# Side-chain requirements of a minibinder against a Streptosporangium SRPBCC protein

A tryptophan, set among hydrophobic side chains and bordered by acidic ones, marks the binding site on the target, an SRPBCC domain-containing protein from Streptosporangium. All structures and binding outcomes for the 65-residue minibinder examined here are computed estimates, and none has been measured.

Target sequence: MTEKPPAKIGKDDIGFDWALEKDPGAVWAALSTEEVVSRWLGCKAAVDPVPGGKVRFDWGDEGMTEGVVTDVEPGRILEYSWDETAEEASRVRWEVEAAEGGSRLLLTHSGLNRPQKAVKELAAGWHDFLDALVAELSGTTHTSRHDELLERYAKS

Starting binder: EELEVDVYEEPDGSYLIVVDGVSFRKRNRFLIYFNFERFLTPEQRRLVRRYYREGRPVDFRFRRR

Initially, the binder's first helix places F34 against that tryptophan, target W82, while the preceding loop runs past target E62. Each variant mutates the current lead, the best binder so far.

## 1. L31K, F34Y and F62W

Binder L31 rests on target W59 and E62, F34 fills a pocket of target W82, L122, G125, W126 and F129, and F62, in the fourth strand, grazes target E121. In this binder, L31K, F34Y and F62W together reduce predicted binding. No reliable pose emerges, possibly because polar groups enter hydrophobic contacts.

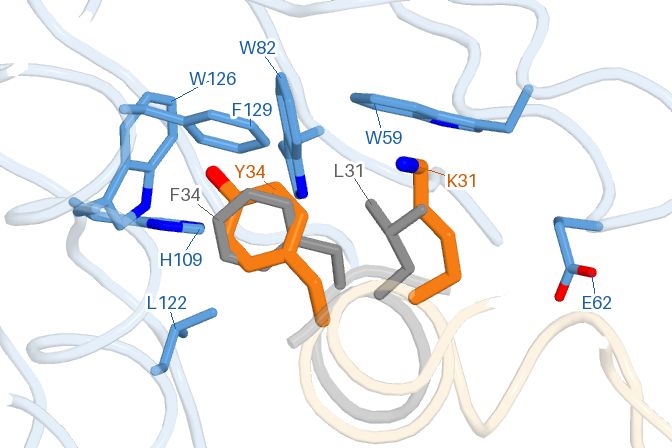
F34Y and L31K (old side chains gray, new orange) near target W59, E62 and W82 (blue). In every panel, a dashed line is a polar contact in that particular model; the text counts only contacts that most of the models share.

## 2. R53E

Binder R53, in the second helix, lightly touches target E88. Incorporating R53E is expected to reduce affinity. The complex becomes uncertain, and repulsion between the two glutamates is a plausible cause.

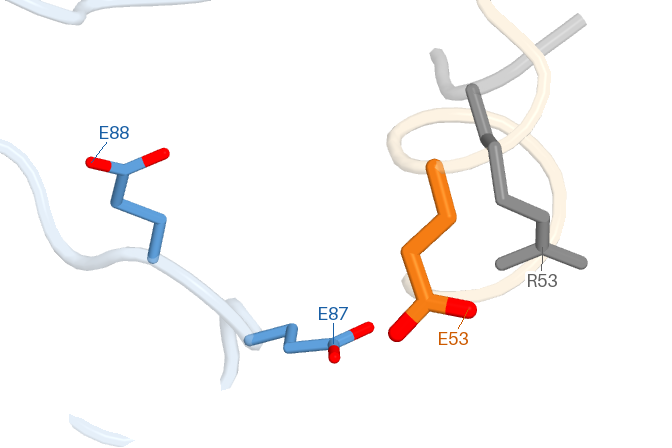
R53E beside target E87 and E88.

## 3. K26V, Y51F and D59N

Binder K26, in the third strand, hydrogen-bonds to the target's D61 backbone and lies against E62; binder Y51 and D59 lack steady contacts. Should K26V, Y51F and D59N be made, recognition is predicted to deteriorate. Without a dependable pose, the cause remains unresolved.

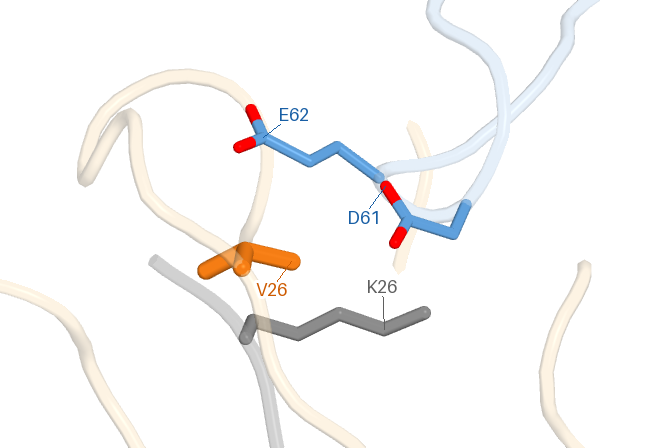
K26V beside target D61 and E62.

## 4. K26I, F36Y and Y52R

Binder K26 contacts target D61 and E62, F36 in the first helix has no steady partner, and Y52 in the second rests on target N113, R114 and P115. Together, K26I, F36Y and Y52R greatly boost predicted binding, and this variant becomes the current lead.

Binder R52 reaches target E88 and forms a salt bridge with E84, I26 only brushes target E62, and Y36 still has no steady contact. The pose shifts: binder F30 takes the pocket formerly holding F34, which moves toward target H109, and R27 gains a salt bridge with target D61. Better charge pairing and repacking may explain the gain, though no single mutation can be credited.

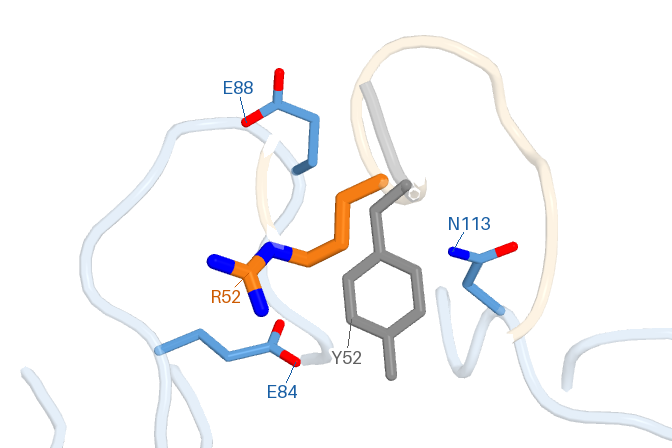
Y52R near target E84, E88 and N113, with the old binder superposed on the new pose.

## 5. F34I, R38K and F62Y

Binder F34 now contacts target W82, D83, H109, R114 and L122, while R38 meets target M64 and F62 meets target K117. Incorporating F34I, R38K and F62Y sharply lowers predicted affinity. No convincing pose remains, perhaps because isoleucine cannot reproduce the ring's broad packing surface.

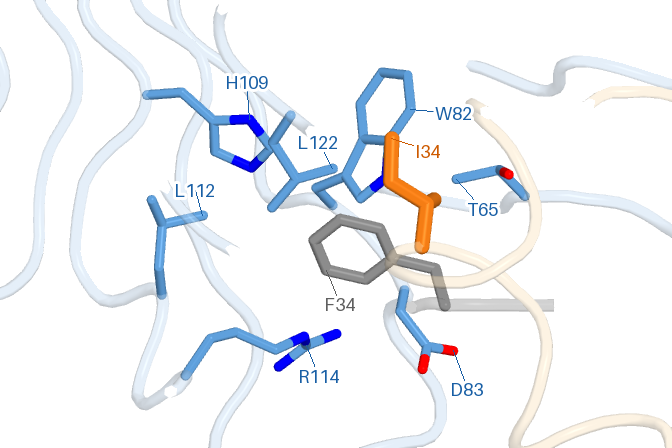
F34I among target W82, H109, R114 and L122.

## 6. L31V

Binder L31, in the first helix, lies against target W59 and E62. Should L31V be made, modelled recognition deteriorates severely. The binder's placement becomes uncertain. Valine is shorter and less favorable in helices, so hydrophobicity alone appears insufficient here.

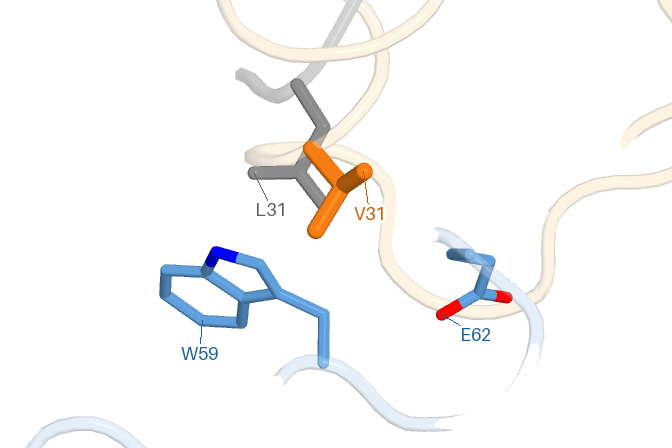
L31V beside target W59 and E62.

## 7. R29N

Binder R29 opens the first helix, forming a salt bridge with target E121 and touching L150, close to the target's like-charged K117. In this binder, R29N strongly reduces predicted binding. No pose is well defined. Losing the arginine's reach and charge probably outweighs any relief from repulsion.

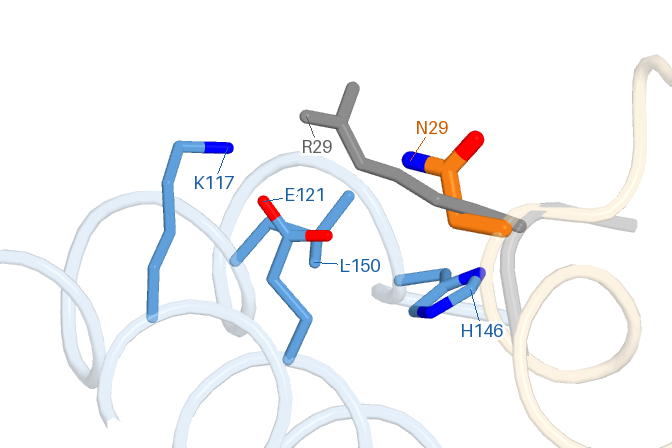
R29N near target K117, E121, H146 and L150.

## 8. Y33G

Binder Y33 covers target A118, E121 and L122, hydrogen-bonding to E121 and, through its own backbone, to target R114. Incorporating Y33G is expected to reduce affinity greatly. The model finds no secure arrangement; glycine removes the ring and hydroxyl and may also loosen the helix.

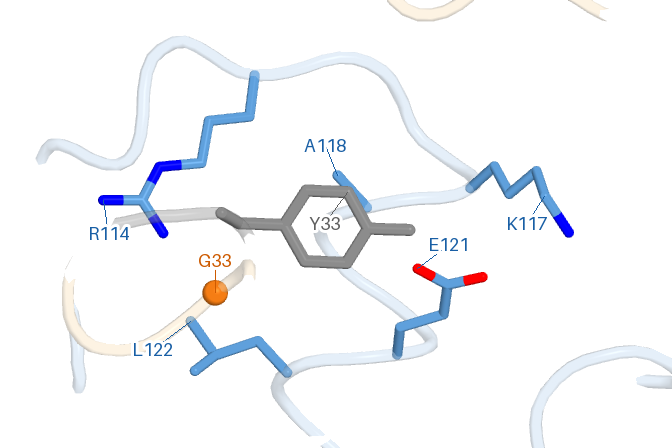
Y33G near target R114, A118, E121 and L122.

## 9. R27N, N28Y and R52K

Binder R27 pairs with target D61 and E62, the N28 backbone bonds to target E62, and R52 pairs with target E84. Should R27N, N28Y and R52K be made, predicted recognition deteriorates markedly. The pose is unresolved. Lysine preserves the charge at position 52, making the loop mutations likelier, though unproven, causes.

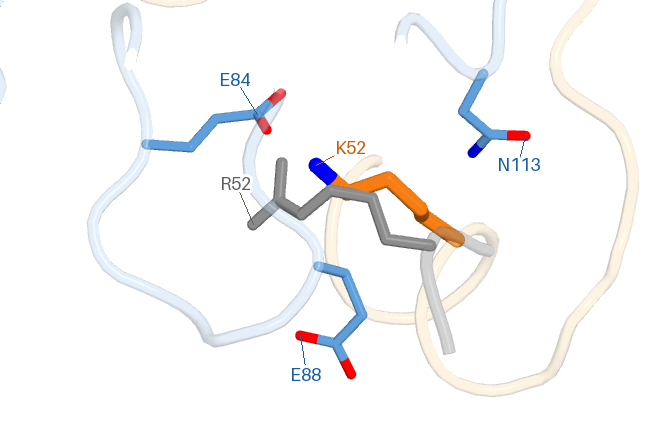
R52K near target E84, E88 and N113, with the variant superposed on the earlier pose.

## 10. N35F

Binder N35, in the first helix, hydrogen-bonds to the backbone of target E62. Here, N35F greatly reduces computed binding. No trustworthy complex results, presumably because phenylalanine cannot make that bond and adds bulk against the target's strand.

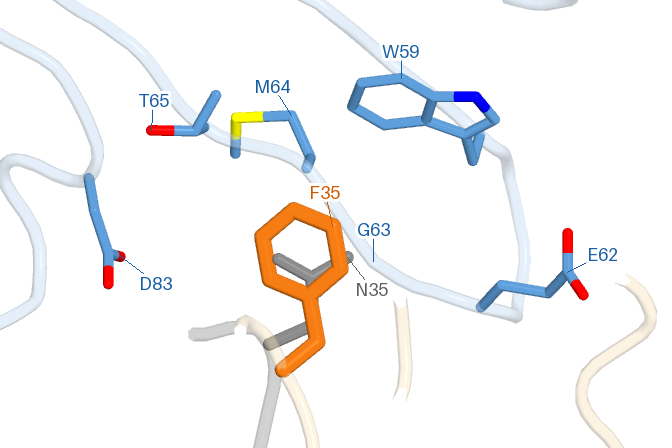
N35F near target W59, E62, G63 and M64.

## 11. R27E, L31K and R38P

Binder R27 engages target D61 and E62, L31 contacts target W59 and E62, and R38 leans on target M64. Incorporating R27E, L31K and R38P causes a large fall in predicted affinity. No settled pose is found. Charge repulsion, lost hydrophobic packing and helix distortion by proline could each contribute.

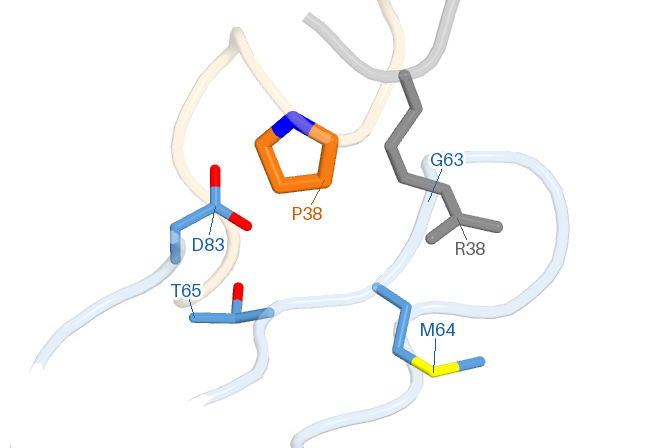
R38P near target G63, M64, T65 and D83, with the variant superposed on the earlier pose.

## 12. F30Y, Y33N and F60L

Binder F30 occupies the pocket beside target W82 and W126, Y33 bonds to target E121, and F60 touches target P115. Should F30Y, Y33N and F60L be made, recognition is expected to deteriorate steeply. The geometry is uncertain, but the pocket may disfavor a hydroxyl, and position 33 again loses its ring.

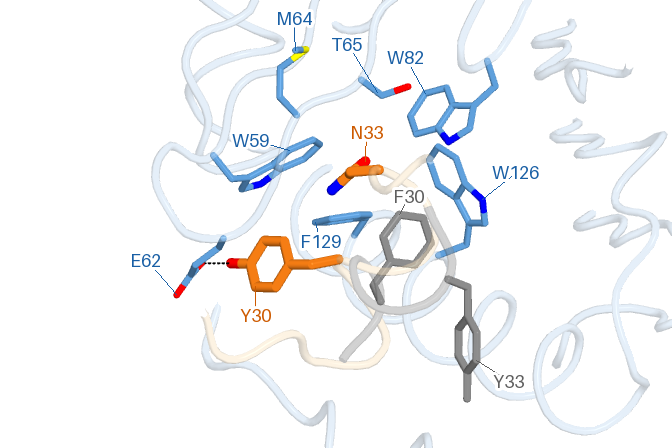
F30Y and Y33N with target W59, W82, W126 and F129.

## 13. F34L, E37P and R53S

Binder F34 lies against target W82 and H109, E37 forms a salt bridge with target R114, and R53 grazes target E88. In this binder, F34L, E37P and R53S strongly reduce predicted binding. No reliable pose survives. Proline within the main contact helix is a plausible cause, as is the lost aromatic ring.

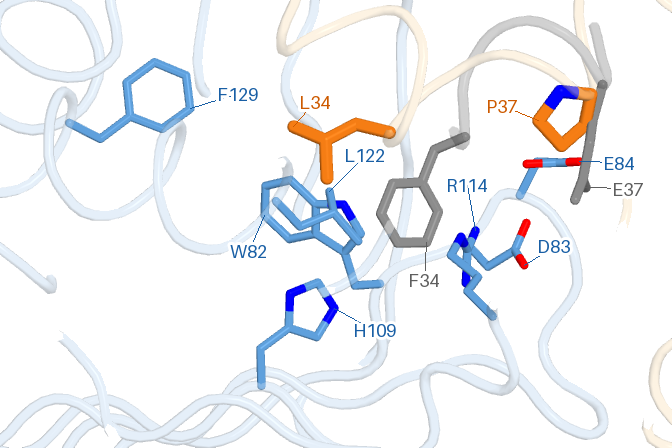
F34L and E37P near target W82, D83, H109 and R114.

## 14. F34W, N35K and Y51N

Binder F34 adjoins target W82, N35 bonds to the target's E62 backbone, and Y51 brushes target N113. Incorporating F34W, N35K and Y51N reduces predicted affinity.

Binder W34 keeps the phenylalanine's partners and adds target L112, K35 bonds to the target's M64 backbone and pairs with D83, and N51 has no steady contact. Among other rearrangements, binder E37 loses its salt bridge with target R114. That may offset the gains, but the contacts do not clearly explain the result.

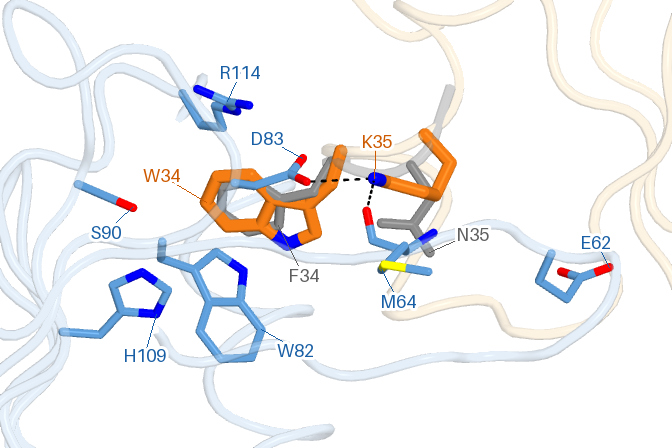
F34W and N35K near target M64, W82, D83 and R114.

## 15. R27S, R38T and R53F

Binder R27 pairs with target D61 and E62, R38 rests on target M64, and R53 skims target E88. Should R27S, R38T and R53F be made, computed recognition deteriorates greatly. The binder has no clear placement, and removing three arginines probably weakens its attraction to this acidic surface.

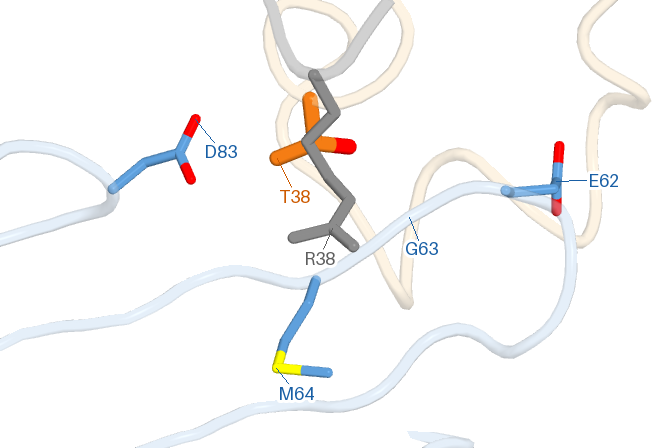
R38T near target E62, G63, M64 and D83, with the variant superposed on the earlier pose.

## 16. Y51T

Binder Y51, in the second helix, makes only glancing contact with target N113. In this binder, Y51T boosts predicted binding and is carried into the current lead.

T51 itself has no steady contact, but binder R49 now meets target E88, and R52 trades packing against target E84 for N113 and R114. The benefit therefore seems indirect, perhaps because a smaller side chain lets the helix settle differently.

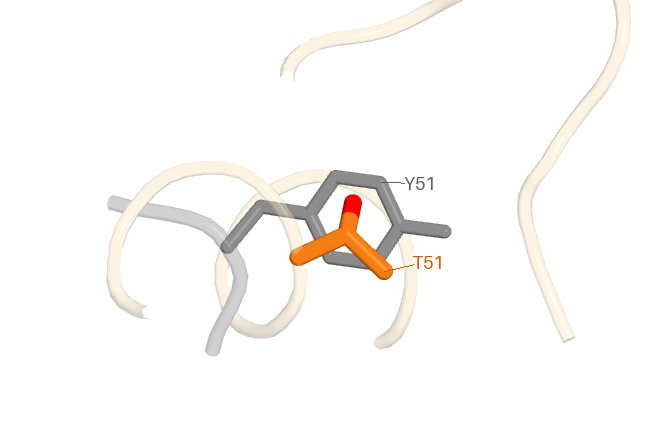
Y51T, with no target residue near enough to be drawn.

## 17. R53Y

In the current lead, binder R53 lies against target E88 and forms a salt bridge with it. Incorporating R53Y is predicted to reduce affinity. The tyrosine scarcely reaches that glutamate, and binder R49 loses it too, although P57 gains target N113. As with R53E, positive charge appears useful here.

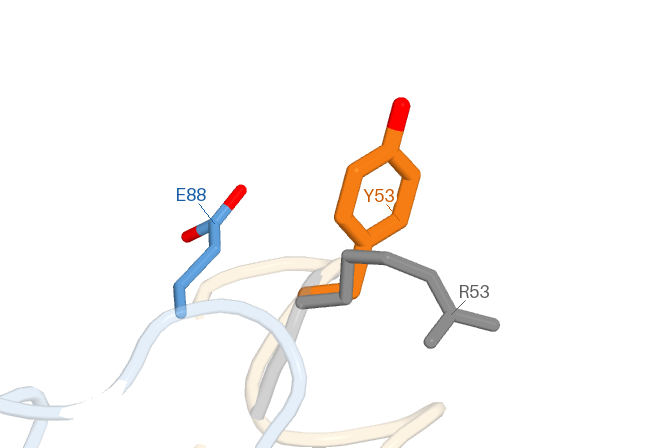
R53Y beside target E88.

## 18. N28L

Binder N28, just before the first helix, hydrogen-bonds through its backbone to target E62. Should N28L be made, predicted recognition deteriorates severely. No dependable pose emerges. A backbone contact does not explain this sensitivity, but asparagine often caps helices and may hold the loop in shape.

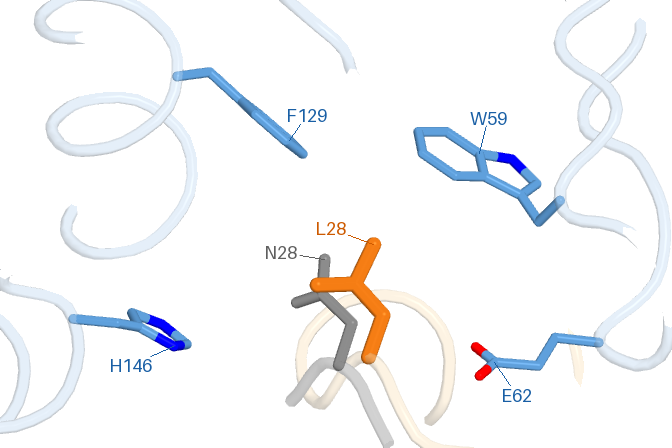
N28L near target W59, E62, F129 and H146.

## The resulting design and the target's preferences

The best design carries K26I, F36Y, Y51T and Y52R. Its interface is confidently modelled, and it is predicted to bind far better than the starting binder.

Final binder: EELEVDVYEEPDGSYLIVVDGVSFRIRNRFLIYFNYERFLTPEQRRLVRRTRREGRPVDFRFRRR

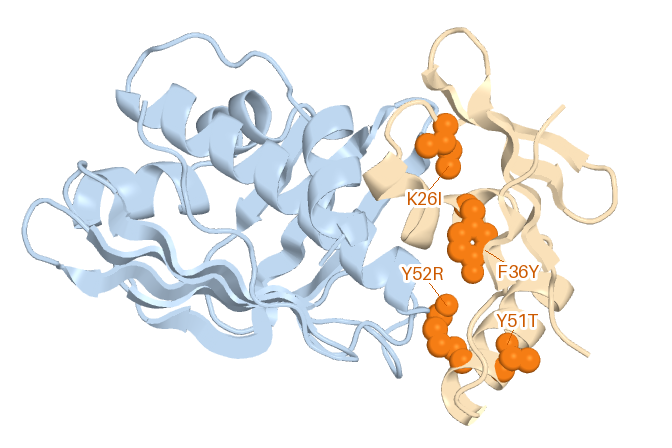
The whole final complex, with the target pale blue, the binder pale orange and side chains that differ from the start as orange spheres.

The predictions favor an interface carried by the binder's first helix. Aromatic F30 fills the pocket by target W82, W126 and F129, F34 lies against target W82 and H109, and Y33 combines packing with a hydrogen bond to target E121. Leucine suits position 31, beside target W59, and small polar asparagines suit positions 28 and 35.

Around this core, the predictions favor complementary charges: binder R27 for target D61 and E62, R29 for target E121, R53 for target E88, and E37 for target R114. Threonine is preferred to tyrosine at position 51, whereas I26, Y36 and R52 are supported only as a set. The models disfavor trimming the core side chains, making either asparagine hydrophobic, and removing positive charge opposite the target's acids. Proline in the first helix also appears unfavorable, although it is tested only alongside other mutations.